Designing a nanobody against the co-chaperonin GroES

The site on GroES, a partner of the chaperonin GroEL, poses an awkward chemical problem. Its strands and loops mix charged and polar side chains with scattered hydrophobic ones. A binder must cover that surface while replacing the hydrogen bonds that polar groups lose when water is pushed aside.

The target sequence: MKAVGKYIIIENLSEEVTTGSGLILTGDDVSKLRYRKSKVVSAGTDVDCVKDGDIIYHDSRAGHKVKLEDNVYGVILEREVVIKM

The starting nanobody: EVQLVESGGGLVRAGGSLRLSCAASLRTLTYGNYYMGWFRQDPGKEREFVAAINWNGGSTSYPDSVKGRFTISKDNARNAVYLQMNNLKPEDTAVYYCAVDLNFGFPNDEYDYWGQGTQVTVSS

Folding the sequences together gives this model.
Amino acid sequence: MKAVGKYIIIENLSEEVTTGSGLILTGDDVSKLRYRKSKVVSAGTDVDCVKDGDIIYHDSRAGHKVKLEDNVYGVILEREVVIKM
Amino acid sequence: EVQLVESGGGLVRAGGSLRLSCAASLRTLTYGNYYMGWFRQDPGKEREFVAAINWNGGSTSYPDSVKGRFTISKDNARNAVYLQMNNLKPEDTAVYYCAVDLNFGFPNDEYDYWGQGTQVTVSS
Repeated sequence: MKAVGKYIIIENLSEEVTTGSGLILTGDDVSKLRYRKSKVVSAGTDVDCVKDGDIIYHDSRAGHKVKLEDNVYGVILEREVVIKM
Repeated sequence: EVQLVESGGGLVRAGGSLRLSCAASLRTLTYGNYYMGWFRQDPGKEREFVAAINWNGGSTSYPDSVKGRFTISKDNARNAVYLQMNNLKPEDTAVYYCAVDLNFGFPNDEYDYWGQGTQVTVSS
């Protein structure tokens, strides 16, 4: 499986979110975060800023799910990547 | 394809307890970022979120309507989640559905696979 153009196939990663008191937010609260940690599964053929396997943060309000061969992936555009780890 | 099979429903008196189970087919699931959860629905009512657990980190989520009474847990060895329901009330009567949200965190995100449901009836 290979992304094309400026598309990036990703898997969102589980992430504990700590408040000032050390509280762990639930899944509902995690969905409200502006940026989401993910792993690049396949960087598109025209993507320069990241490569397969990189850990990134992307705009949490961007992207769509796609079901492929009994797996569910995310698809974003290169411009929606905010941080490369 | 992920398949979910619920069990443990039935009739119970108000104030009683019941434990639901949901077995998941993991042949197609990878270690990944997903939630398993429980929803409920009575005819003529909106479907209501009941509980969810992040499979990787084990964190849980509940609405106020069940918080303190219901507990979701998981069993990695059996690839199963459970819903322990205590202090049951007649308004808890519903069909309970197990669901999984693979690769969560996208806009308009929905749970991807659903079980067929199990009836829970709480009598006065």

Every structure and binding outcome here is a computed prediction, and none comes from an assay. Residues are numbered sequentially along each chain, without an antibody numbering scheme, and CDR1, CDR2 and CDR3 are the nanobody's binding loops. Each candidate makes one mutation in the best design so far, initially the starting nanobody, and is compared with that design.

Candidate 1. Q: The binder's Ser61, in CDR2, only grazes the target's Thr26. What happens to binding if we change serine 61 to phenylalanine? A: Predicted binding gets weaker, and the mutation is dropped. The variant has no reliable placement on the target. A large hydrophobic ring may be hard to accommodate where a small hydroxyl group sat, though so faint an original contact explains little.

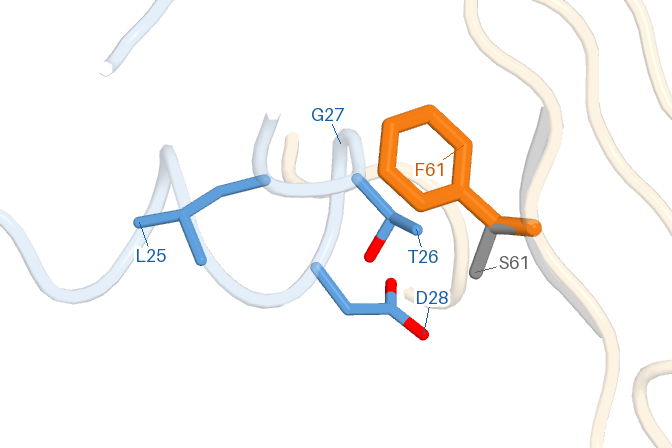
Serine 61 to phenylalanine, overlaid on the earlier pose near the target's Leu25 to Asp28, with the old side chain gray, the new one orange and target residues blue. These views use one predicted model apiece and draw its polar contacts as dashes; some don't hold up in repeat predictions, and the text doesn't count them.

Candidate 2. Q: In CDR3, Asn103 rests against the target's Glu11 and Val72 and hydrogen-bonds to the backbone of its Asn12 and Val72. Does changing asparagine 103 to histidine improve recognition? A: No, predicted recognition worsens, so asparagine stays. No convincing complex emerges. Histidine can form hydrogen bonds too, but its bulkier ring probably cannot reproduce the fit of the small amide.

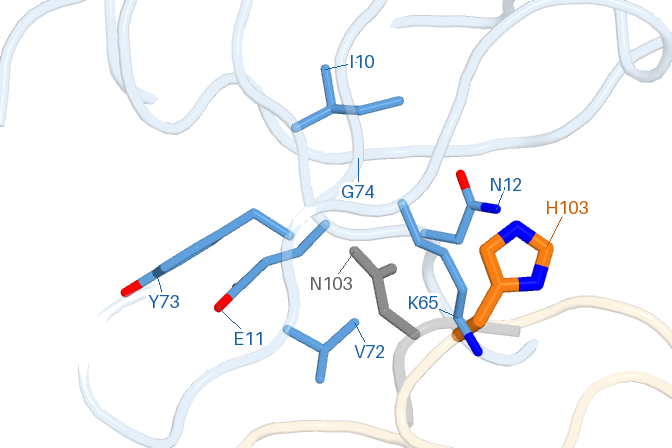
Asparagine 103 to histidine, overlaid on the earlier pose by the target's Glu11, Asn12 and Val72.

Candidate 3. Q: Asp112 in CDR3 forms a salt bridge with the target's Lys65 and a backbone hydrogen bond to its Lys67. What happens to binding in the aspartate 112 to leucine variant? A: It is predicted to go down, and we keep aspartate. The variant's position on the target is uncertain. Leucine is similar in shape but uncharged, which points to the lost salt bridge as the likely cost.

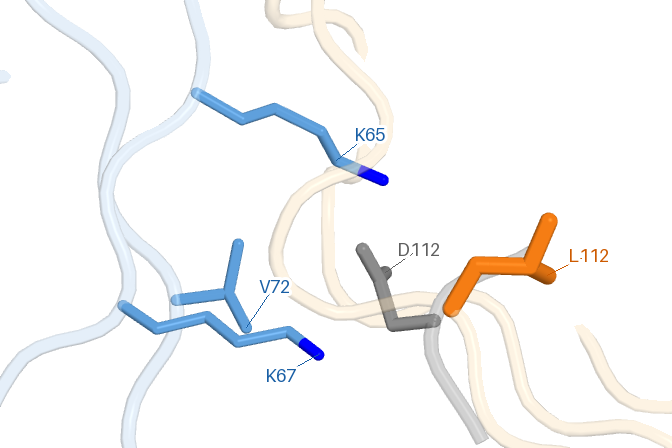
Aspartate 112 to leucine, overlaid on the earlier pose by the target's Lys65, Lys67 and Val72.

Candidate 4. Q: Tyr35 in CDR1 brushes the target's Thr26 and Gly27. What happens if we go with tyrosine 35 to tryptophan? A: Modelled binding weakens, and the mutation is set aside. The binder no longer settles into a dependable pose. The larger double ring may crowd the neighbouring loops.

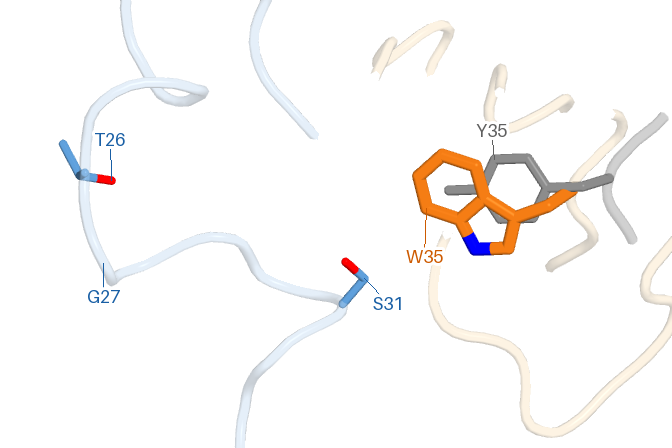
Tyrosine 35 to tryptophan, with the target's Thr26, Gly27 and Ser31.

Candidate 5. Q: We return to Asp112 and its salt bridge with the target's Lys65. Does changing aspartate 112 to lysine confer better recognition? A: No, computed recognition worsens, and aspartate remains. The pose is again unresolved. This mutation puts a positive charge beside two target lysines. Together with the leucine result, it suggests that the negative charge matters here.

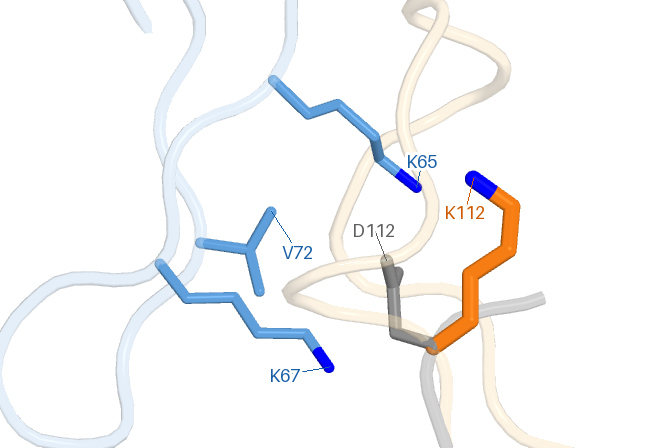
Aspartate 112 to lysine, overlaid on the earlier pose by the target's Lys65 and Lys67.

Candidate 6. Q: Pro107 in CDR3 lies against the target's Arg61 and Ala62. What happens to binding in the proline 107 to alanine variant? A: It is predicted to go up, making this the best design so far. The pose shifts, and Ala107 only skims the target's Ser60. The binder's Glu1, Tyr31 and Asn33 gain backbone hydrogen bonds to the target's Asn71, Ser14 and Asn12, respectively. Meanwhile, the binder's Asn103 loses its hydrogen bonds to the backbone of Asn12 and Val72, and its Phe104 loses one to Asn12. Proline restricts the backbone, so removing it may let the loop seat differently.

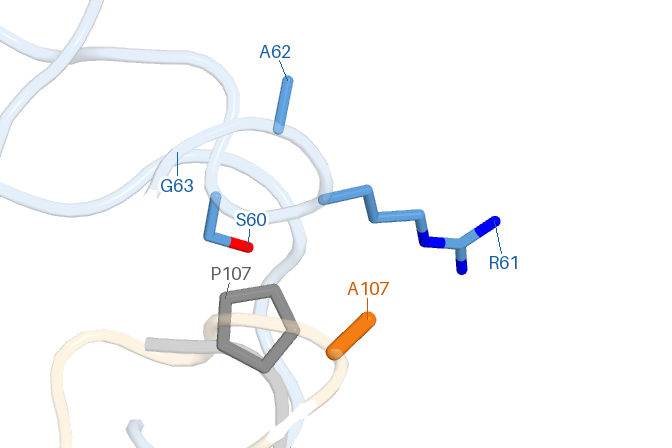
Proline 107 to alanine, with the target's Ser60, Arg61, Ala62 and Gly63.

Candidate 7. Q: Thr30 in CDR1 makes only a glancing contact with the target's Ser14. What happens to binding if we change threonine 30 to valine? A: Nothing really; predicted binding is roughly unchanged, and the mutation is not carried forward. Val30 has no persistent contact with the target. Exchanging a hydroxyl for a methyl probably matters little at the fringe of the interface.

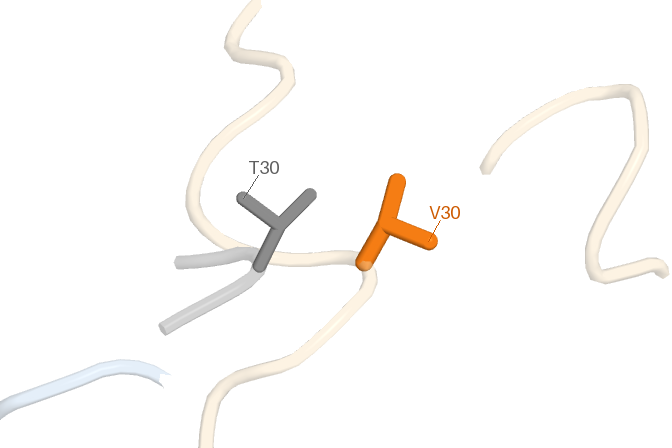
Threonine 30 to valine, with the old binder overlaid on the new pose and no target residue near enough to draw.

Candidate 8. Q: Gly57 in CDR2 lightly touches the target's Thr26, Gly27 and Asp28. Does changing glycine 57 to serine improve recognition? A: No, recognition is predicted to worsen, so glycine stays. The variant cannot be placed with confidence. Glycine permits backbone angles that strain other residues, and this loop may rely on them.

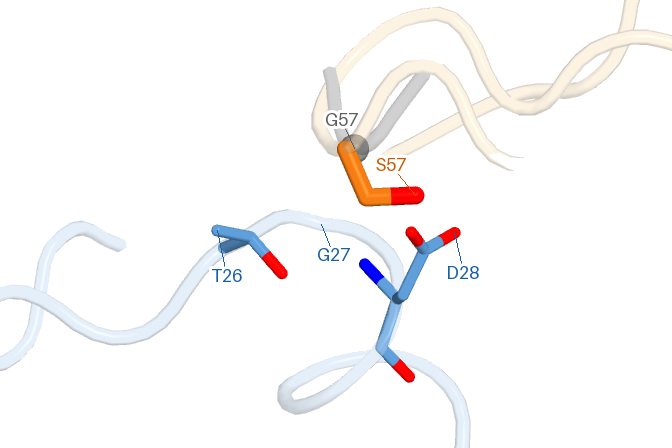
Glycine 57 to serine, overlaid on the earlier pose by the target's Thr26, Gly27 and Asp28.

Candidate 9. Q: In the current pose, Gly105 in CDR3 is in faint contact with the target's Arg36 and Ser60. What happens to binding in the glycine 105 to glutamine variant? A: Predicted binding rises sharply, and this becomes the best design so far, carrying Ala107 and Gln105. The glutamine packs against the target's Asn12 and Ser38, and hydrogen-bonds to Ser38 and the backbone of Lys37. It seems to fill vacant space with an amide suited to the polar surroundings.

The pose also shifts, which may contribute. The binder's Asn54 now meets the target's Glu16, and its Asn56 bonds to the backbone of Ser14, while its Tyr31 lets go of Ser14. The binder's Glu1 moves its backbone hydrogen bond from Asn71 to Asp70.

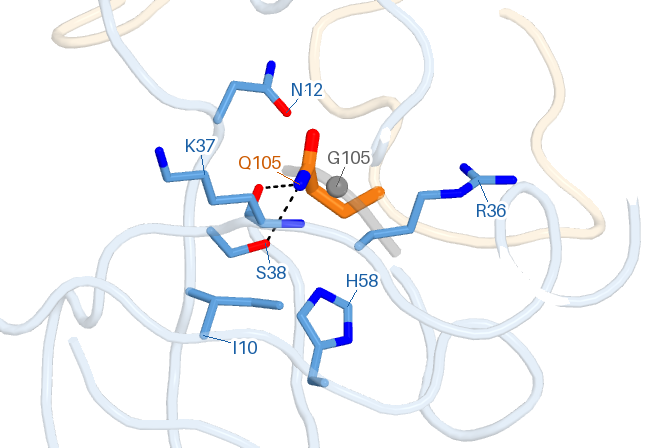
Glycine 105 to glutamine, with the old binder overlaid on the new pose by the target's Asn12, Lys37 and Ser38.

Candidate 10. Q: Phe104 in CDR3 now leans on the target's Asn12 and hydrogen-bonds to it through its own backbone. What happens if we go with phenylalanine 104 to leucine? A: Predicted binding gets much weaker, and we keep phenylalanine. No trustworthy pose remains. Leucine is also hydrophobic, so the size or flat shape of the ring may be what counts.

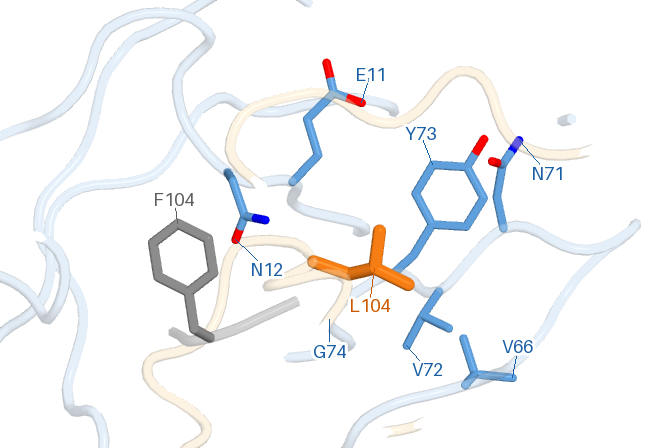
Phenylalanine 104 to leucine, overlaid on the earlier pose by the target's Glu11, Asn12 and Val72.

Candidate 11. Q: The binder's Gly57 now just reaches the target's Glu16. Does changing glycine 57 to isoleucine confer better recognition? A: No, modelled recognition is far worse, and glycine is retained. The variant lacks a well-defined pose. With both serine and isoleucine faring poorly, this loop may tolerate little in the way of a side chain here.

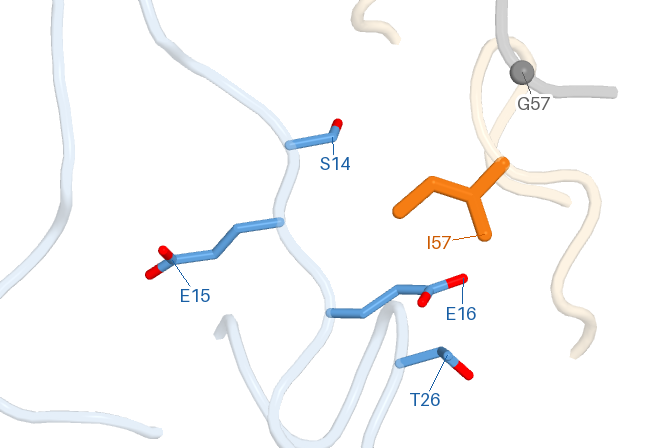
Glycine 57 to isoleucine, with the target's Ser14, Glu15, Glu16 and Thr26.

Candidate 12. Q: The binder's Asn103 now nestles against the target's Lys65, Val72 and Tyr73, with a backbone hydrogen bond to Lys65. What happens to binding in the asparagine 103 to isoleucine variant? A: It is predicted to fall steeply, and the mutation is discarded. The binder's placement becomes uncertain. Although Val72 is hydrophobic, a branched, nonpolar side chain apparently cannot stand in for the compact amide.

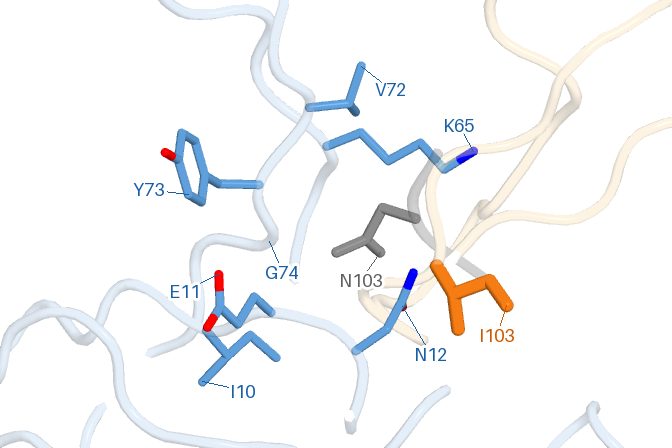
Asparagine 103 to isoleucine, overlaid on the earlier pose by the target's Lys65, Val72 and Tyr73.

Candidate 13. Q: Consider again the binder's Phe104, which packs against and bonds to the target's Asn12. What happens if we change phenylalanine 104 to threonine? A: Computed binding gets much weaker, so phenylalanine stays. Thr104 makes a backbone hydrogen bond to the target's Arg36 in place of those contacts. The binder's Asn103 gains a bond to the backbone of Val72, while its Asn33 loses its packing against Ser14. As with leucine, a smaller side chain probably fails to support the loop as the ring does.

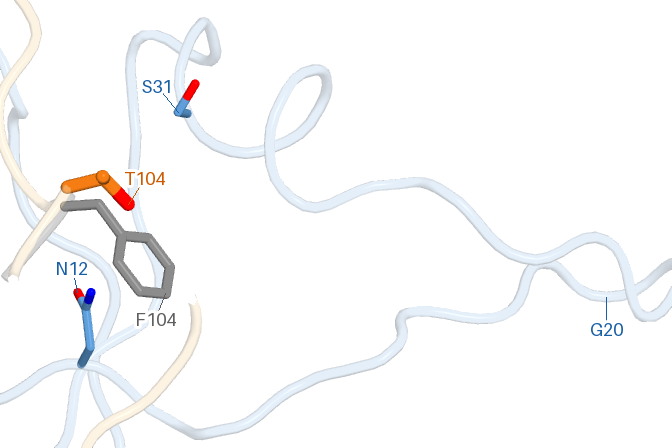
Phenylalanine 104 to threonine, with the target's Asn12, Gly20 and Ser31.

Candidate 14. Q: Asn56 in CDR2 hydrogen-bonds to the backbone of the target's Ser14. Does changing asparagine 56 to leucine improve recognition? A: No, predicted recognition worsens greatly, and asparagine is kept. The variant finds no credible pose. Leucine has similar bulk but no hydrogen-bonding group on its side chain, so the lost bond is a plausible cause.

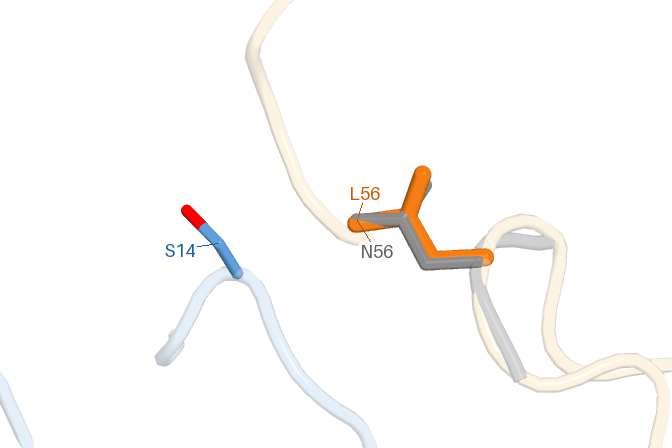
Asparagine 56 to leucine, overlaid on the earlier pose by the target's Ser14.

Candidate 15. Q: Tyr113 in CDR3 lies against the target's Lys67. What happens to binding in the tyrosine 113 to glutamate variant? A: It is expected to drop a long way, and tyrosine remains. No reliable complex is modelled. Glutamate could in principle pair with lysine, but an aromatic face against the lysine's hydrocarbon stem seems more useful. The target's nearby Asp70 may also repel an acid.

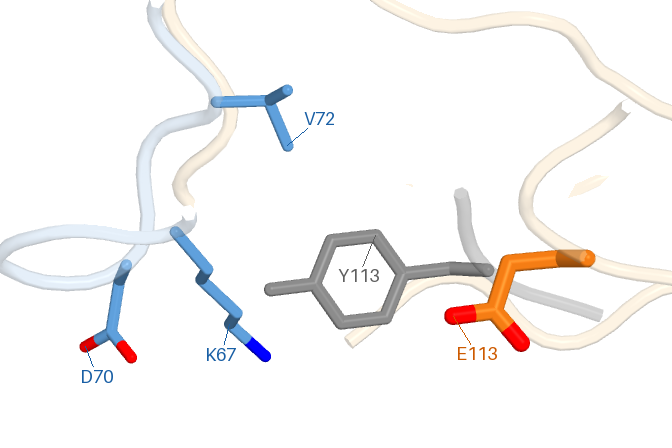
Tyrosine 113 to glutamate, with the target's Lys67, Asp70 and Val72.

Candidate 16. Q: The binder's Asn103 still sits among the target's Lys65, Val72 and Tyr73. What happens if we go with asparagine 103 to lysine? A: Predicted binding gets far weaker, and the mutation is left behind. The pose is poorly defined. Lysine is probably too long for this spot, and its charge beside Lys65 may add to the trouble.

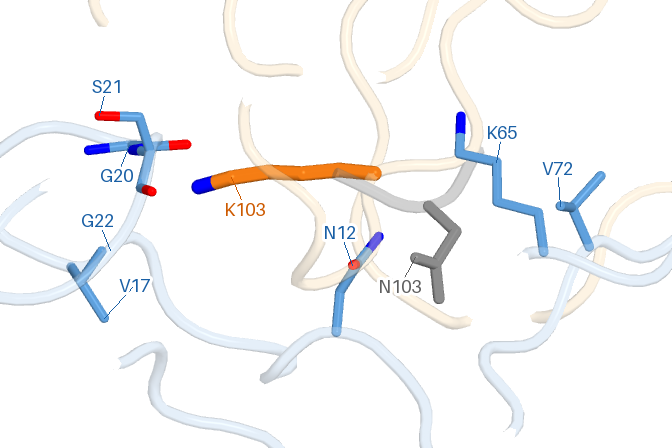
Asparagine 103 to lysine, overlaid on the earlier pose by the target's Asn12, Lys65 and Val72.

Candidate 17. Q: With the binder's Asn103 making those same contacts, does changing asparagine 103 to glutamine confer better recognition? A: No, computed recognition is much worse, so asparagine stays. Once more there is no dependable pose. Glutamine keeps the amide and adds just one methylene group. Taken with histidine, isoleucine and lysine, this suggests a need for asparagine's particular length and shape as well as its polarity.

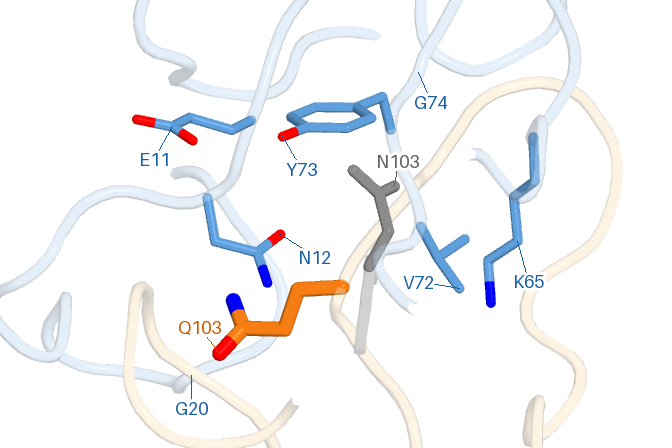
Asparagine 103 to glutamine, overlaid on the earlier pose by the target's Lys65, Val72 and Tyr73.

Candidate 18. Q: The binder's Tyr35 no longer has any lasting contact with the target. What happens to binding in the tyrosine 35 to asparagine variant? A: It is predicted to go up, and this becomes the best design so far. Asn35 only brushes the target's Leu23. The binder's Asn33 gains a hydrogen bond to the backbone of Leu13, and its Gln105 gains one to Asn12, giving up its packing on Asn12 and its bond to Ser38. The benefit looks indirect: less bulk may let the loops settle, which would also fit the earlier tryptophan result.

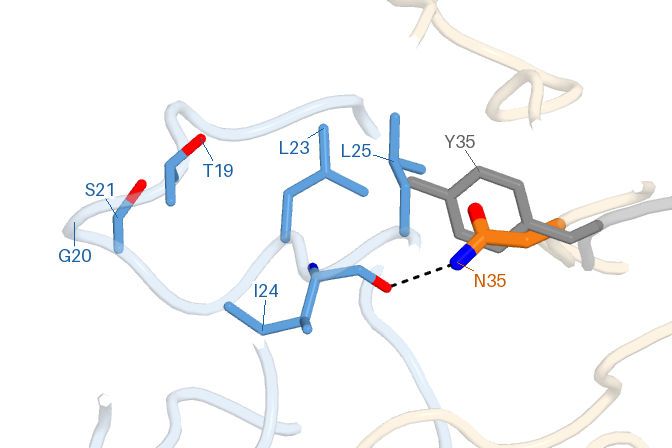
Tyrosine 35 to asparagine, with the target's Thr19 to Ser21 and Leu23 to Leu25.

The best design overall combines proline 107 to alanine, glycine 105 to glutamine and tyrosine 35 to asparagine. It is predicted to bind far better than the starting nanobody, although its modelled interface is only moderately certain.

The final sequence: EVQLVESGGGLVRAGGSLRLSCAASLRTLTYGNYNMGWFRQDPGKEREFVAAINWNGGSTSYPDSVKGRFTISKDNARNAVYLQMNNLKPEDTAVYYCAVDLNFQFANDEYDYWGQGTQVTVSS

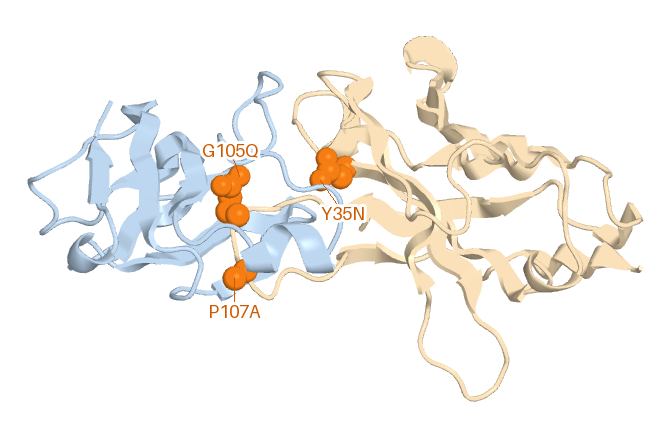
The whole final complex, with the target pale blue, the binder pale orange and the side chains that differ from the start as orange spheres.

So what does this target want from a binder? The predictions favor an interface carried mainly by CDR3. The binder's Asp101, Asp109 and Asp112 all form salt bridges with the target's Lys65, and Phe106 packs broadly against residues including His58, His64 and Ile76. Of these binder positions only 112 is varied, and it prefers its acid. The predictions also favor a short amide at binder position 103, an aromatic ring at 104, glutamine at 105 to reach the target's Asn12 and Ser38, alanine over proline at 107, and tyrosine at 113 against Lys67.

In the binder's other loops, they favor asparagine over large rings at 35, a hydrogen-bonding amide at 56, glycine at 57 and serine over phenylalanine at 61. They argue against lengthening or reshaping residue 103, shrinking 104, removing or reversing the charge at 112, and assuming that an acid suits every position beside a target lysine.